Engineer: The target is the ethyl tert-butyl ether degradation protein EthD from Bacteroidota, possibly one domain of it: MLLFFFLTSLNAFSQQSHSDEGLFKIAIMYPNAEGNTFNIEYYKTKHMPYVAAMLGSNLIKYTIEEGLSNVIPGQPLPYMAIGTFYVKNVEDYQKAIGPNITEIRADFANYTNAIPVILISEVVY

The starting nanobody, numbered sequentially, is: QVQLVESGGGLVQAGGSLRLSCAVSGRTFSDLNFGWFRQAPGKEREFVAGISWNGGSTYVADSAKGRFTISRDNAKNSVYLQMDSLKPEDTALYYCAAVDYLLGGITPRASWYEYWGQGTQVTVSS

Predicted structure:
Amino acid sequence: MLLFFFLTSLNAFSQQSHSDEGLFKIAIMYPNAEGNTFNIEYYKTKHMPYVAAMLGSNLIKYTIEEGLSNVIPGQPLPYMAIGTFYVKNVEDYQKAIGPNITEIRADFANYTNAIPVILISEVVY
Amino acid sequence: QVQLVESGGGLVQAGGSLRLSCAVSGRTFSDLNFGWFRQAPGKEREFVAGISWNGGSTYVADSAKGRFTISRDNAKNSVYLQMDSLKPEDTALYYCAAVDYLLGGITPRASWYEYWGQGTQVTVSS
Repeated sequence: MLLFFFLTSLNAFSQQSHSDEGLFKIAIMYPNAEGNTFNIEYYKTKHMPYVAAMLGSNLIKYTIEEGLSNVIPGQPLPYMAIGTFYVKNVEDYQKAIGPNITEIRADFANYTNAIPVILISEVVY
Repeated sequence: QVQLVESGGGLVQAGGSLRLSCAVSGRTFSDLNFGWFRQAPGKEREFVAGISWNGGSTYVADSAKGRFTISRDNAKNSVYLQMDSLKPEDTALYYCAAVDYLLGGITPRASWYEYWGQGTQVTVSS
């Protein structure tokens, strides 16, 4: 039991440290402002699978995060939710999404009234 | 068919001014972030200035800071680059570039812009 736990912890730690280096993140963050709403179930089961299907082999993985708290006690959440695509190449992401951007923008109304903040970054470690 | 058409280039003496325009058609103008880039012969294309889709943020490269101002006019579907105190090193072909704000922000990475104009030549004599 102890040896199995040790090996499992070591593998998980090693994998987590460097598996994403060199990938690009498209982080789509939905601000928590007065009057904003977010339907996480639609986002998780409809919108994100729909967009992800366009990305093909350029997409390595995607995540969906629900905001839980601000680090400063008593401060409101900055974001209700965050959806992140991990891709090999930003230009290929743009080429895949661009032709469908009108439909993708129109689908926002099915799960949110927020205007997303989008950060494109490179995983450097 | 999306088109970006630059105009306003020309020959000007050092210390002079020019105003470049970029007229946009074929897309909803208010969905687009814009950048101005320039390329001198034998040099890499270089970011000059950018303006956000909602007009809330502008960026100007260090080489142009204090001399160039970017603006947009949604009623005319146009983006402008006001260039003051021009120097010979500003001589280049100037390009307007655009990207939907859902696909990308203002960035010096030219390859991250969807649409490009043909460019307008700016020549600054000493």

Analyst: Every structure and binding effect here is predicted by a model, not measured.

Engineer: What does Asp100Tyr + Leu103His do in the binder's CDR3? Asp100 forms a salt bridge with target Arg105, while Leu103 touches target Gln94, Ile97 and Ile101, its backbone hydrogen-bonding to Gln94.

Analyst: Predicted affinity falls sharply, and no reliable complex emerges. Losing the charge pair or crowding the target helix with rings could be responsible.

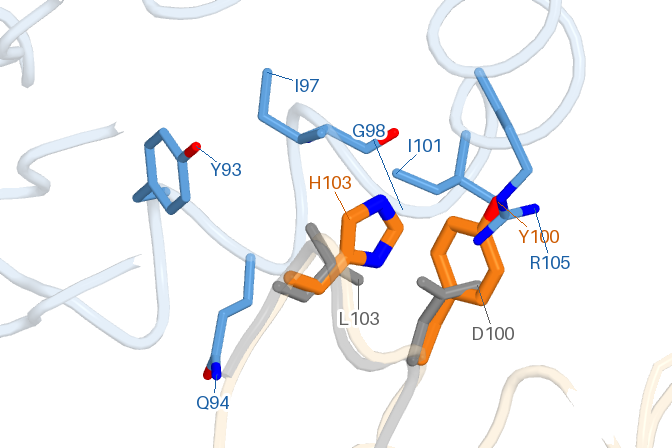
Asp100Tyr + Leu103His overlaid on the parent's pose near Gln94, Ile97, Ile101 and Arg105, with old side chains gray, new ones orange and target residues blue. Only one of the repeated predictions is pictured each time, with dashes for its possible hydrogen bonds; the text counts only contacts that most of the models share.

Engineer: And Val99Glu + Arg109Ala? Val99 grazes target Gln94, and Arg109 brushes target Phe24 and Glu122.

Analyst: The variant is far inferior by the score, with its placement uncertain. Such faint contacts don't explain that; these residues may support CDR3's shape.

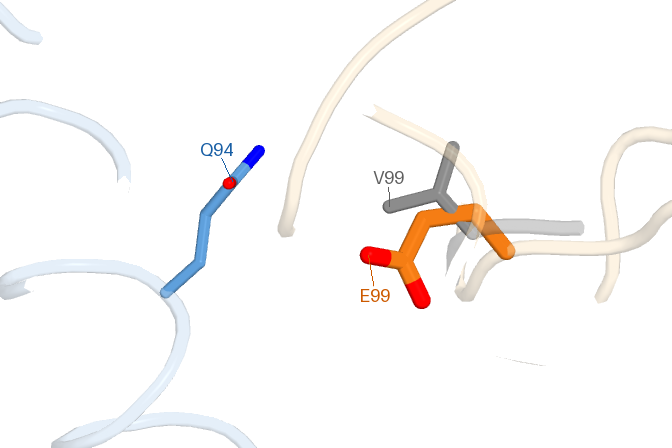
Val99Glu beside target Gln94.

Engineer: Take Arg27Leu + Ser111Leu. Arg27, in CDR1, sits near the like-charged target Arg105, and Ser111 hydrogen-bonds to target Glu91.

Analyst: Predicted affinity is essentially unchanged, so the parent stays. Leu27 makes no lasting contact, and Leu111 touches Glu91 without the hydrogen bond. Relieved repulsion might offset the lost bond, or neither matters much.

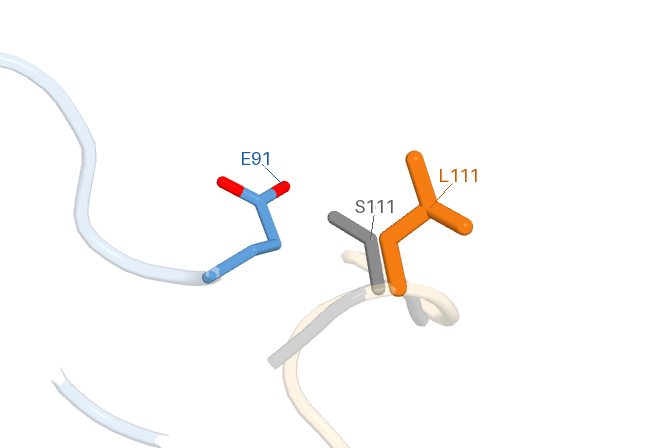
Ser111Leu beside target Glu91.

Engineer: What about Leu103Phe + Trp112Ile? Leu103 lies along the target helix. Trp112 covers target Phe24, Val90, Glu91 and Ile120, and its backbone bonds to Gln94.

Analyst: The calculation strongly disfavors it and yields no trustworthy pose. Phenylalanine may be too bulky at 103, or isoleucine a poor replacement for a flat ring.

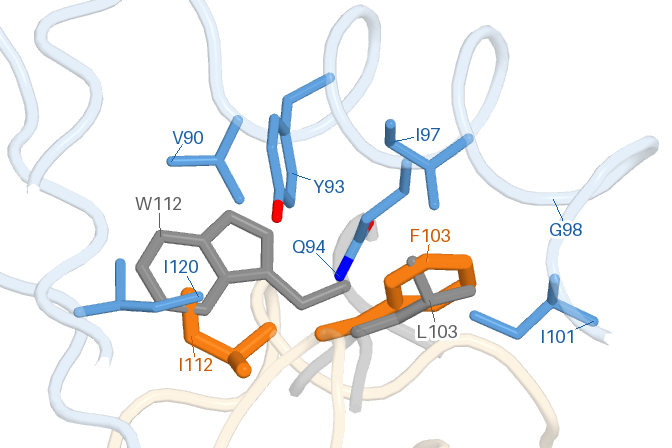
Leu103Phe + Trp112Ile among target Val90, Gln94, Ile97, Ile101 and Ile120.

Engineer: Asp100Met + Trp112Asn changes both the partner of target Arg105 and the ring over target Val90.

Analyst: It is predicted to bind much more weakly, without a settled position. Methionine cannot form the salt bridge and asparagine offers little nonpolar surface, so either could be costly.

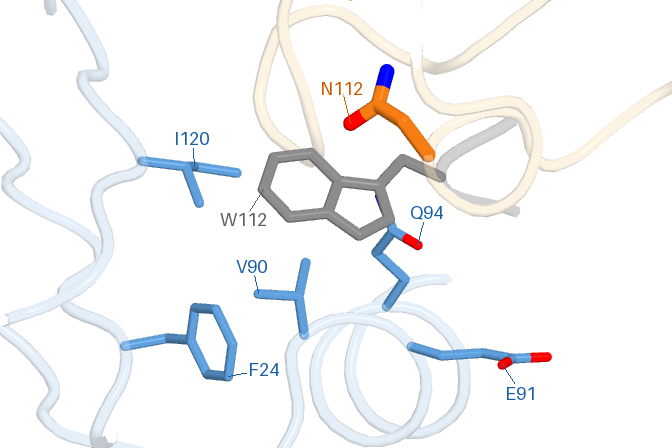
Trp112Asn near target Phe24, Val90, Glu91 and Ile120.

Engineer: How does Asp31Tyr + Glu114Ser fare? Asp31, in CDR1, also salt-bridges to target Arg105, and Glu114 skims target Gly98.

Analyst: Predicted affinity rises, and this becomes the parent. Tyr31 rests against Arg105, while Ser114 has no persistent contact. An aromatic face can suit arginine's flat guanidinium group, especially with Asp100 already supplying a countercharge, though Ser114 may contribute too.

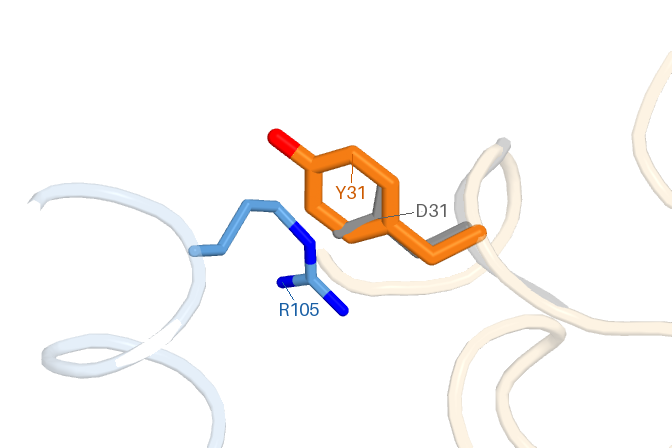
Asp31Tyr beside target Arg105.

Engineer: Next is Leu103Asn + Trp112Phe. Leu103 still meets target Gln94, Ile97 and Ile101. Trp112 now touches target Val90, Glu91 and Ile120, hydrogen-bonding to Glu91 and, through its backbone, Gln94.

Analyst: This is superior by the score, and both substitutions carry forward. Asn103 gives up Ile101 but keeps the other contacts and adds a hydrogen bond to Gln94's backbone. Phe112 loses Ile120 and the Glu91 bond, retaining the rest. Binder Asp100 now reaches Ile101, and binder Leu102 trades target Ile118 for Pro116. A short amide anchoring the loop to the helix plausibly helps, but neither substitution is isolated.

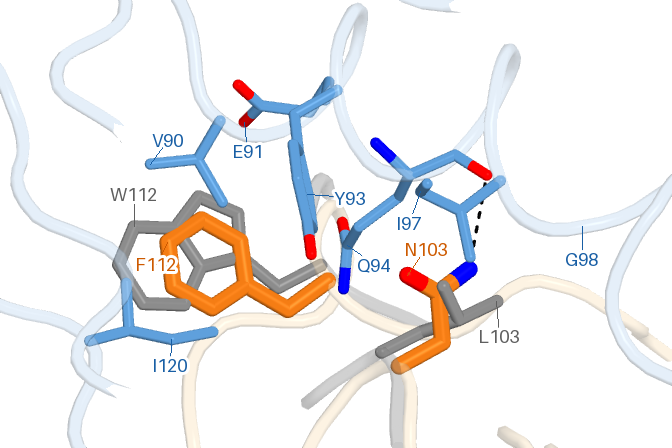
Leu103Asn + Trp112Phe near target Val90, Glu91, Gln94, Ile97 and Ile120.

Engineer: Then Asp100Glu + Tyr101Arg? Asp100 contacts target Ile101 and Arg105; binder Tyr101 only brushes target Arg105, Ile115 and Ile118.

Analyst: Predicted affinity drops steeply, and the docking becomes unreliable. Glutamate keeps the charge but may be too long, and the new arginine could repel Arg105.

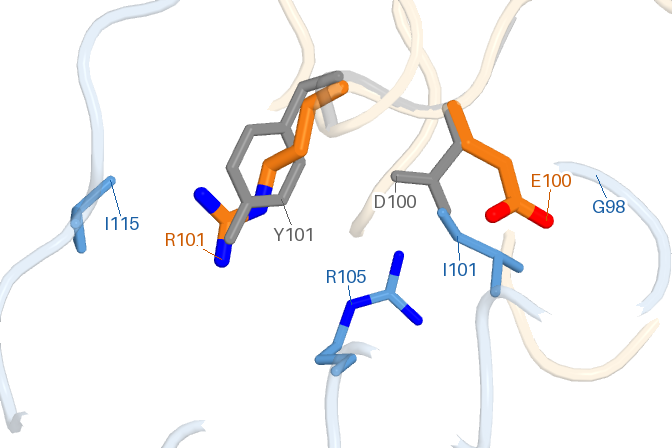
Asp100Glu + Tyr101Arg overlaid on the parent's pose near target Ile101, Arg105 and Ile115.

Engineer: Consider Asp100Trp + Gly104Thr. Asp100 holds the salt bridge, and Gly104 lies lightly against target Gln94 and Ile120.

Analyst: The variant is heavily disfavored by the calculation, with no dependable arrangement. Tryptophan removes the charge, while threonine may restrict a turn that needs glycine's flexibility.

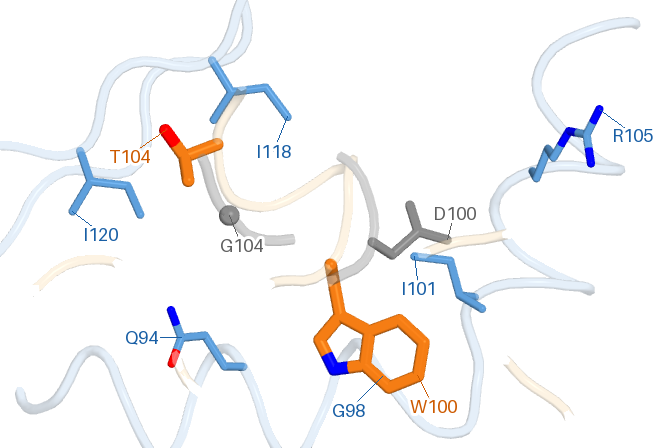
Asp100Trp + Gly104Thr near target Gln94, Ile101, Arg105 and Ile120.

Engineer: What of Leu102Glu + Asn103Gln? Leu102 nestles among target Ile101, Arg105, Phe108 and Pro116, and Asn103 bonds to target Gln94.

Analyst: Binding is predicted to be far weaker, and the model cannot place the nanobody convincingly. Glutamate would bring charge into a largely greasy pocket, and glutamine may overshoot asparagine's hydrogen bond.

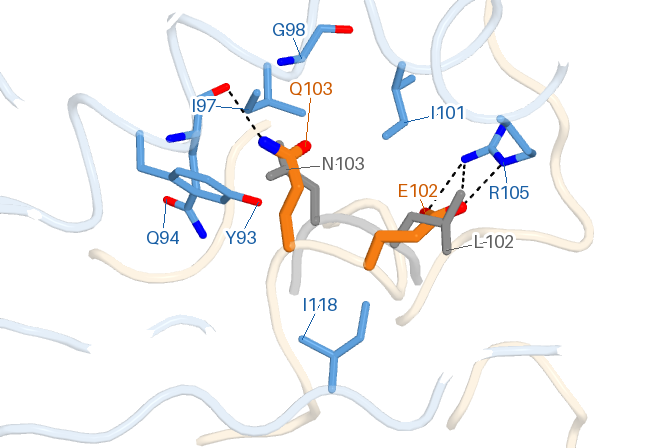
Leu102Glu + Asn103Gln near target Gln94, Ile97, Ile101 and Arg105.

Engineer: Suppose we take Tyr31Asp + Gly104Phe. Tyr31 leans on target Arg105, and Gly104 is just within reach of target Gln94 and Ile120.

Analyst: That is far inferior by the score. Asp31 regains its salt bridge, Phe104 contacts target Val90 and Ile120, and Phe112 settles against Gln94. However, Asn103 loses its backbone bond to Gln94 and its contact with target Ile97, and Ser111 sits less snugly against target Glu91. The added ring probably displaces the loop, although the reversion may also cost something.

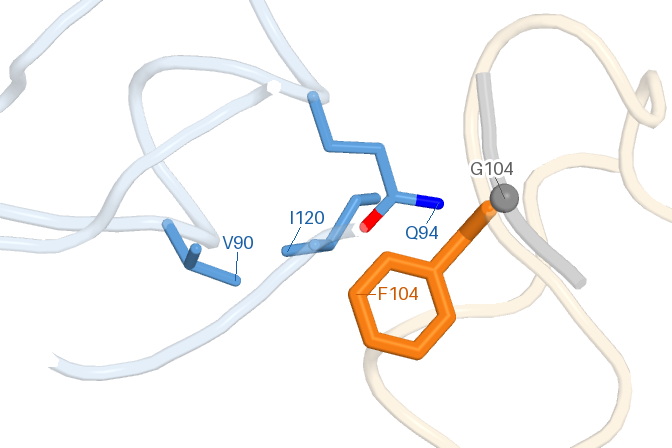
Gly104Phe near target Val90, Gln94 and Ile120.

Engineer: And Asn103Lys + Ser111Ile? Asn103 engages target Gln94 and Ile97, while Ser111 hydrogen-bonds to target Glu91.

Analyst: Predicted affinity falls a long way. Lys103 extends to target Gly98 and Ile101 but loses the bond to Gln94's backbone, and Ile111 touches Glu91 without bonding. Binder Tyr101 takes over target Pro116 from Leu102, whose backbone now bonds to target Tyr93. Since leucine at 111 appeared tolerable, lysine is the likelier cause: broader contact need not mean better fit.

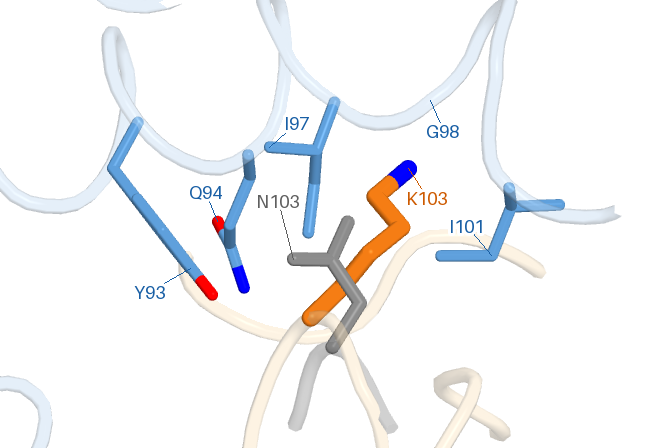
Asn103Lys along target Tyr93, Gln94, Ile97, Gly98 and Ile101.

Engineer: How about Leu102His + Phe112His? Leu102 occupies the pocket by target Phe108, and Phe112 covers target Val90 and Glu91.

Analyst: The calculation strongly disfavors the pair and leaves the binding mode unresolved. Histidine's polarity may suit either nonpolar contact poorly.

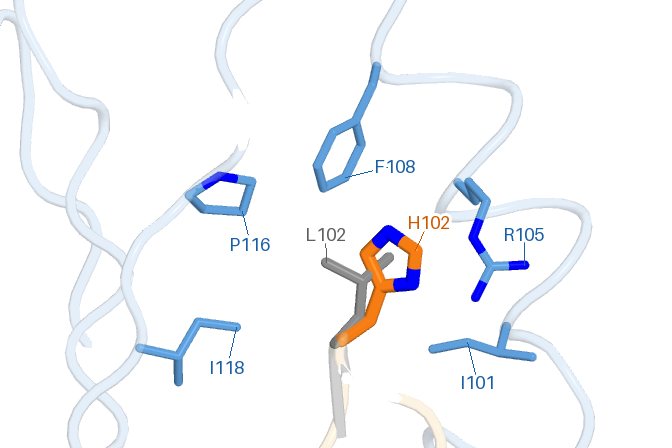
Leu102His overlaid on the parent's pose near target Ile101, Arg105, Phe108 and Pro116.

Engineer: Now Tyr101Val + Phe112Ser. Tyr101 grazes target Arg105, Ile115 and Ile118, while Phe112 lies over target Val90 and Glu91.

Analyst: It is predicted to bind far more weakly, with no credible complex. Serine would leave Val90 uncovered, and Tyr101 may brace the loop despite its slight contacts.

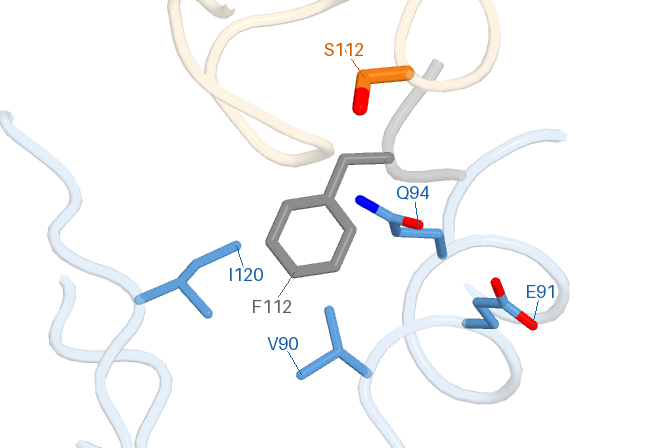
Phe112Ser near target Val90, Glu91, Gln94 and Ile120.

Engineer: What happens with Arg27Tyr + Asn54Asp? Neither Arg27 nor Asn54, in CDR2, consistently touches the target in this parent.

Analyst: The calculation favors it, making it the new parent. Tyr27 just reaches target Ile101, and Asp54 remains out of contact. The contacts explain little; a less positive binder may suit the region around target Arg105.

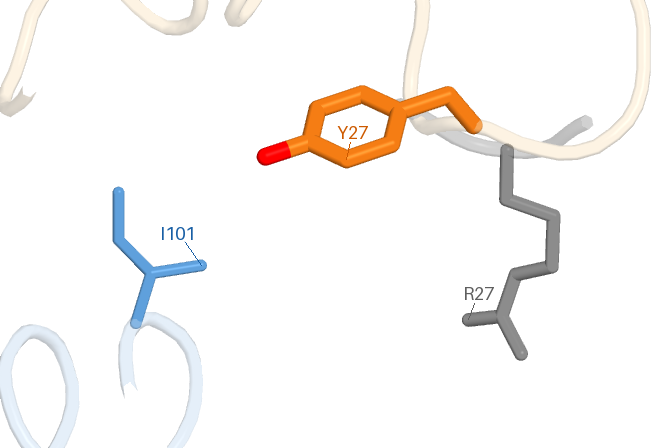
Arg27Tyr near target Ile101, with the previous binder overlaid on the new pose.

Engineer: And Tyr27His + Tyr31Asp? Tyr27 brushes target Ile101, and Tyr31 rests on target Arg105.

Analyst: Predicted affinity falls. His27 keeps the light touch, and Asp31 restores the salt bridge. Both reversions to Asp31 score lower, suggesting that tyrosine fits better there, though each comes with another substitution.

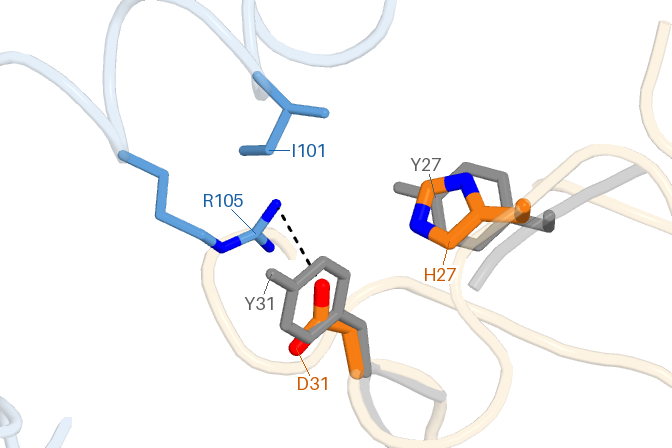
Tyr27His + Tyr31Asp beside target Ile101 and Arg105.

Engineer: What about Asp100Tyr + Ser111Lys? Asp100 pairs with target Arg105, and Ser111 with target Glu91.

Analyst: The variant is much inferior by the score, and its pose is doubtful. Lysine could in principle pair with Glu91, but any benefit seems outweighed. Every variant replacing Asp100 loses a reliable pose, which implicates that position.

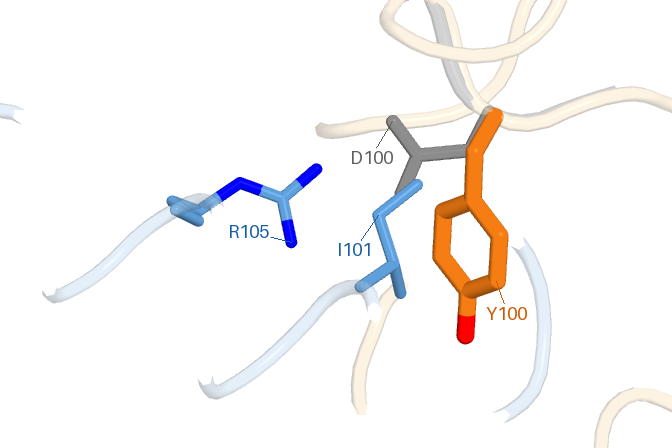
Asp100Tyr overlaid on the parent's pose beside target Ile101 and Arg105.

Engineer: Take Tyr27Ala + Phe112His. Tyr27 skims target Ile101; Phe112 touches target Val90 and Glu91, with its backbone bonded to Gln94.

Analyst: It is predicted to bind more weakly. Ala27 loses contact, while His112 preserves phenylalanine's contacts, perhaps with a poorer match to Val90. Because the pose survives, Leu102His looks the likelier source of the earlier histidine pair's large drop.

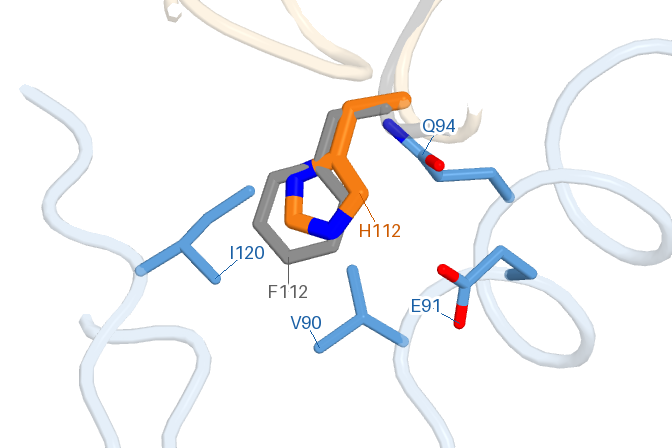
Phe112His near target Val90, Glu91, Gln94 and Ile120.

Engineer: Which design is best overall?

Analyst: The one carrying Arg27Tyr + Asp31Tyr + Asn54Asp + Leu103Asn + Trp112Phe + Glu114Ser. It has a confidently modelled interface and is predicted to bind far more tightly than the start: QVQLVESGGGLVQAGGSLRLSCAVSGYTFSYLNFGWFRQAPGKEREFVAGISWDGGSTYVADSAKGRFTISRDNAKNSVYLQMDSLKPEDTALYYCAAVDYLNGGITPRASFYSYWGQGTQVTVSS

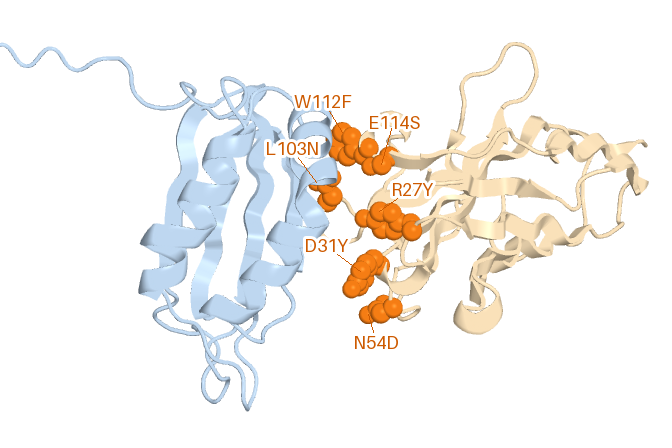
The final complex, with the target pale blue, the binder pale orange and side chains differing from the start as orange spheres.

Engineer: What does this target want from a binder?

Analyst: The predictions favor a CDR3 fitted closely to the target's helical face. That means short, acidic Asp100 against Arg105, nonpolar Leu102 among Ile101, Phe108 and Pro116, and compact Asn103 hydrogen-bonding to Gln94. Position 112 prefers an aromatic ring over Val90 and Glu91, with phenylalanine in the best design. Ser111 bonds to Glu91 but appears less essential. Outside CDR3, binder Tyr31 lies against Arg105 and binder Trp53 against target Ile115.

They disfavor replacing Asp100, polar residues at 102, long or ring-bearing side chains at 103, and nonaromatic ones at 112. Gly104, Val99, Tyr101 and Arg109 also look safest left alone, despite their light contacts. All the substitutions come in pairs, so these individual preferences remain inferences.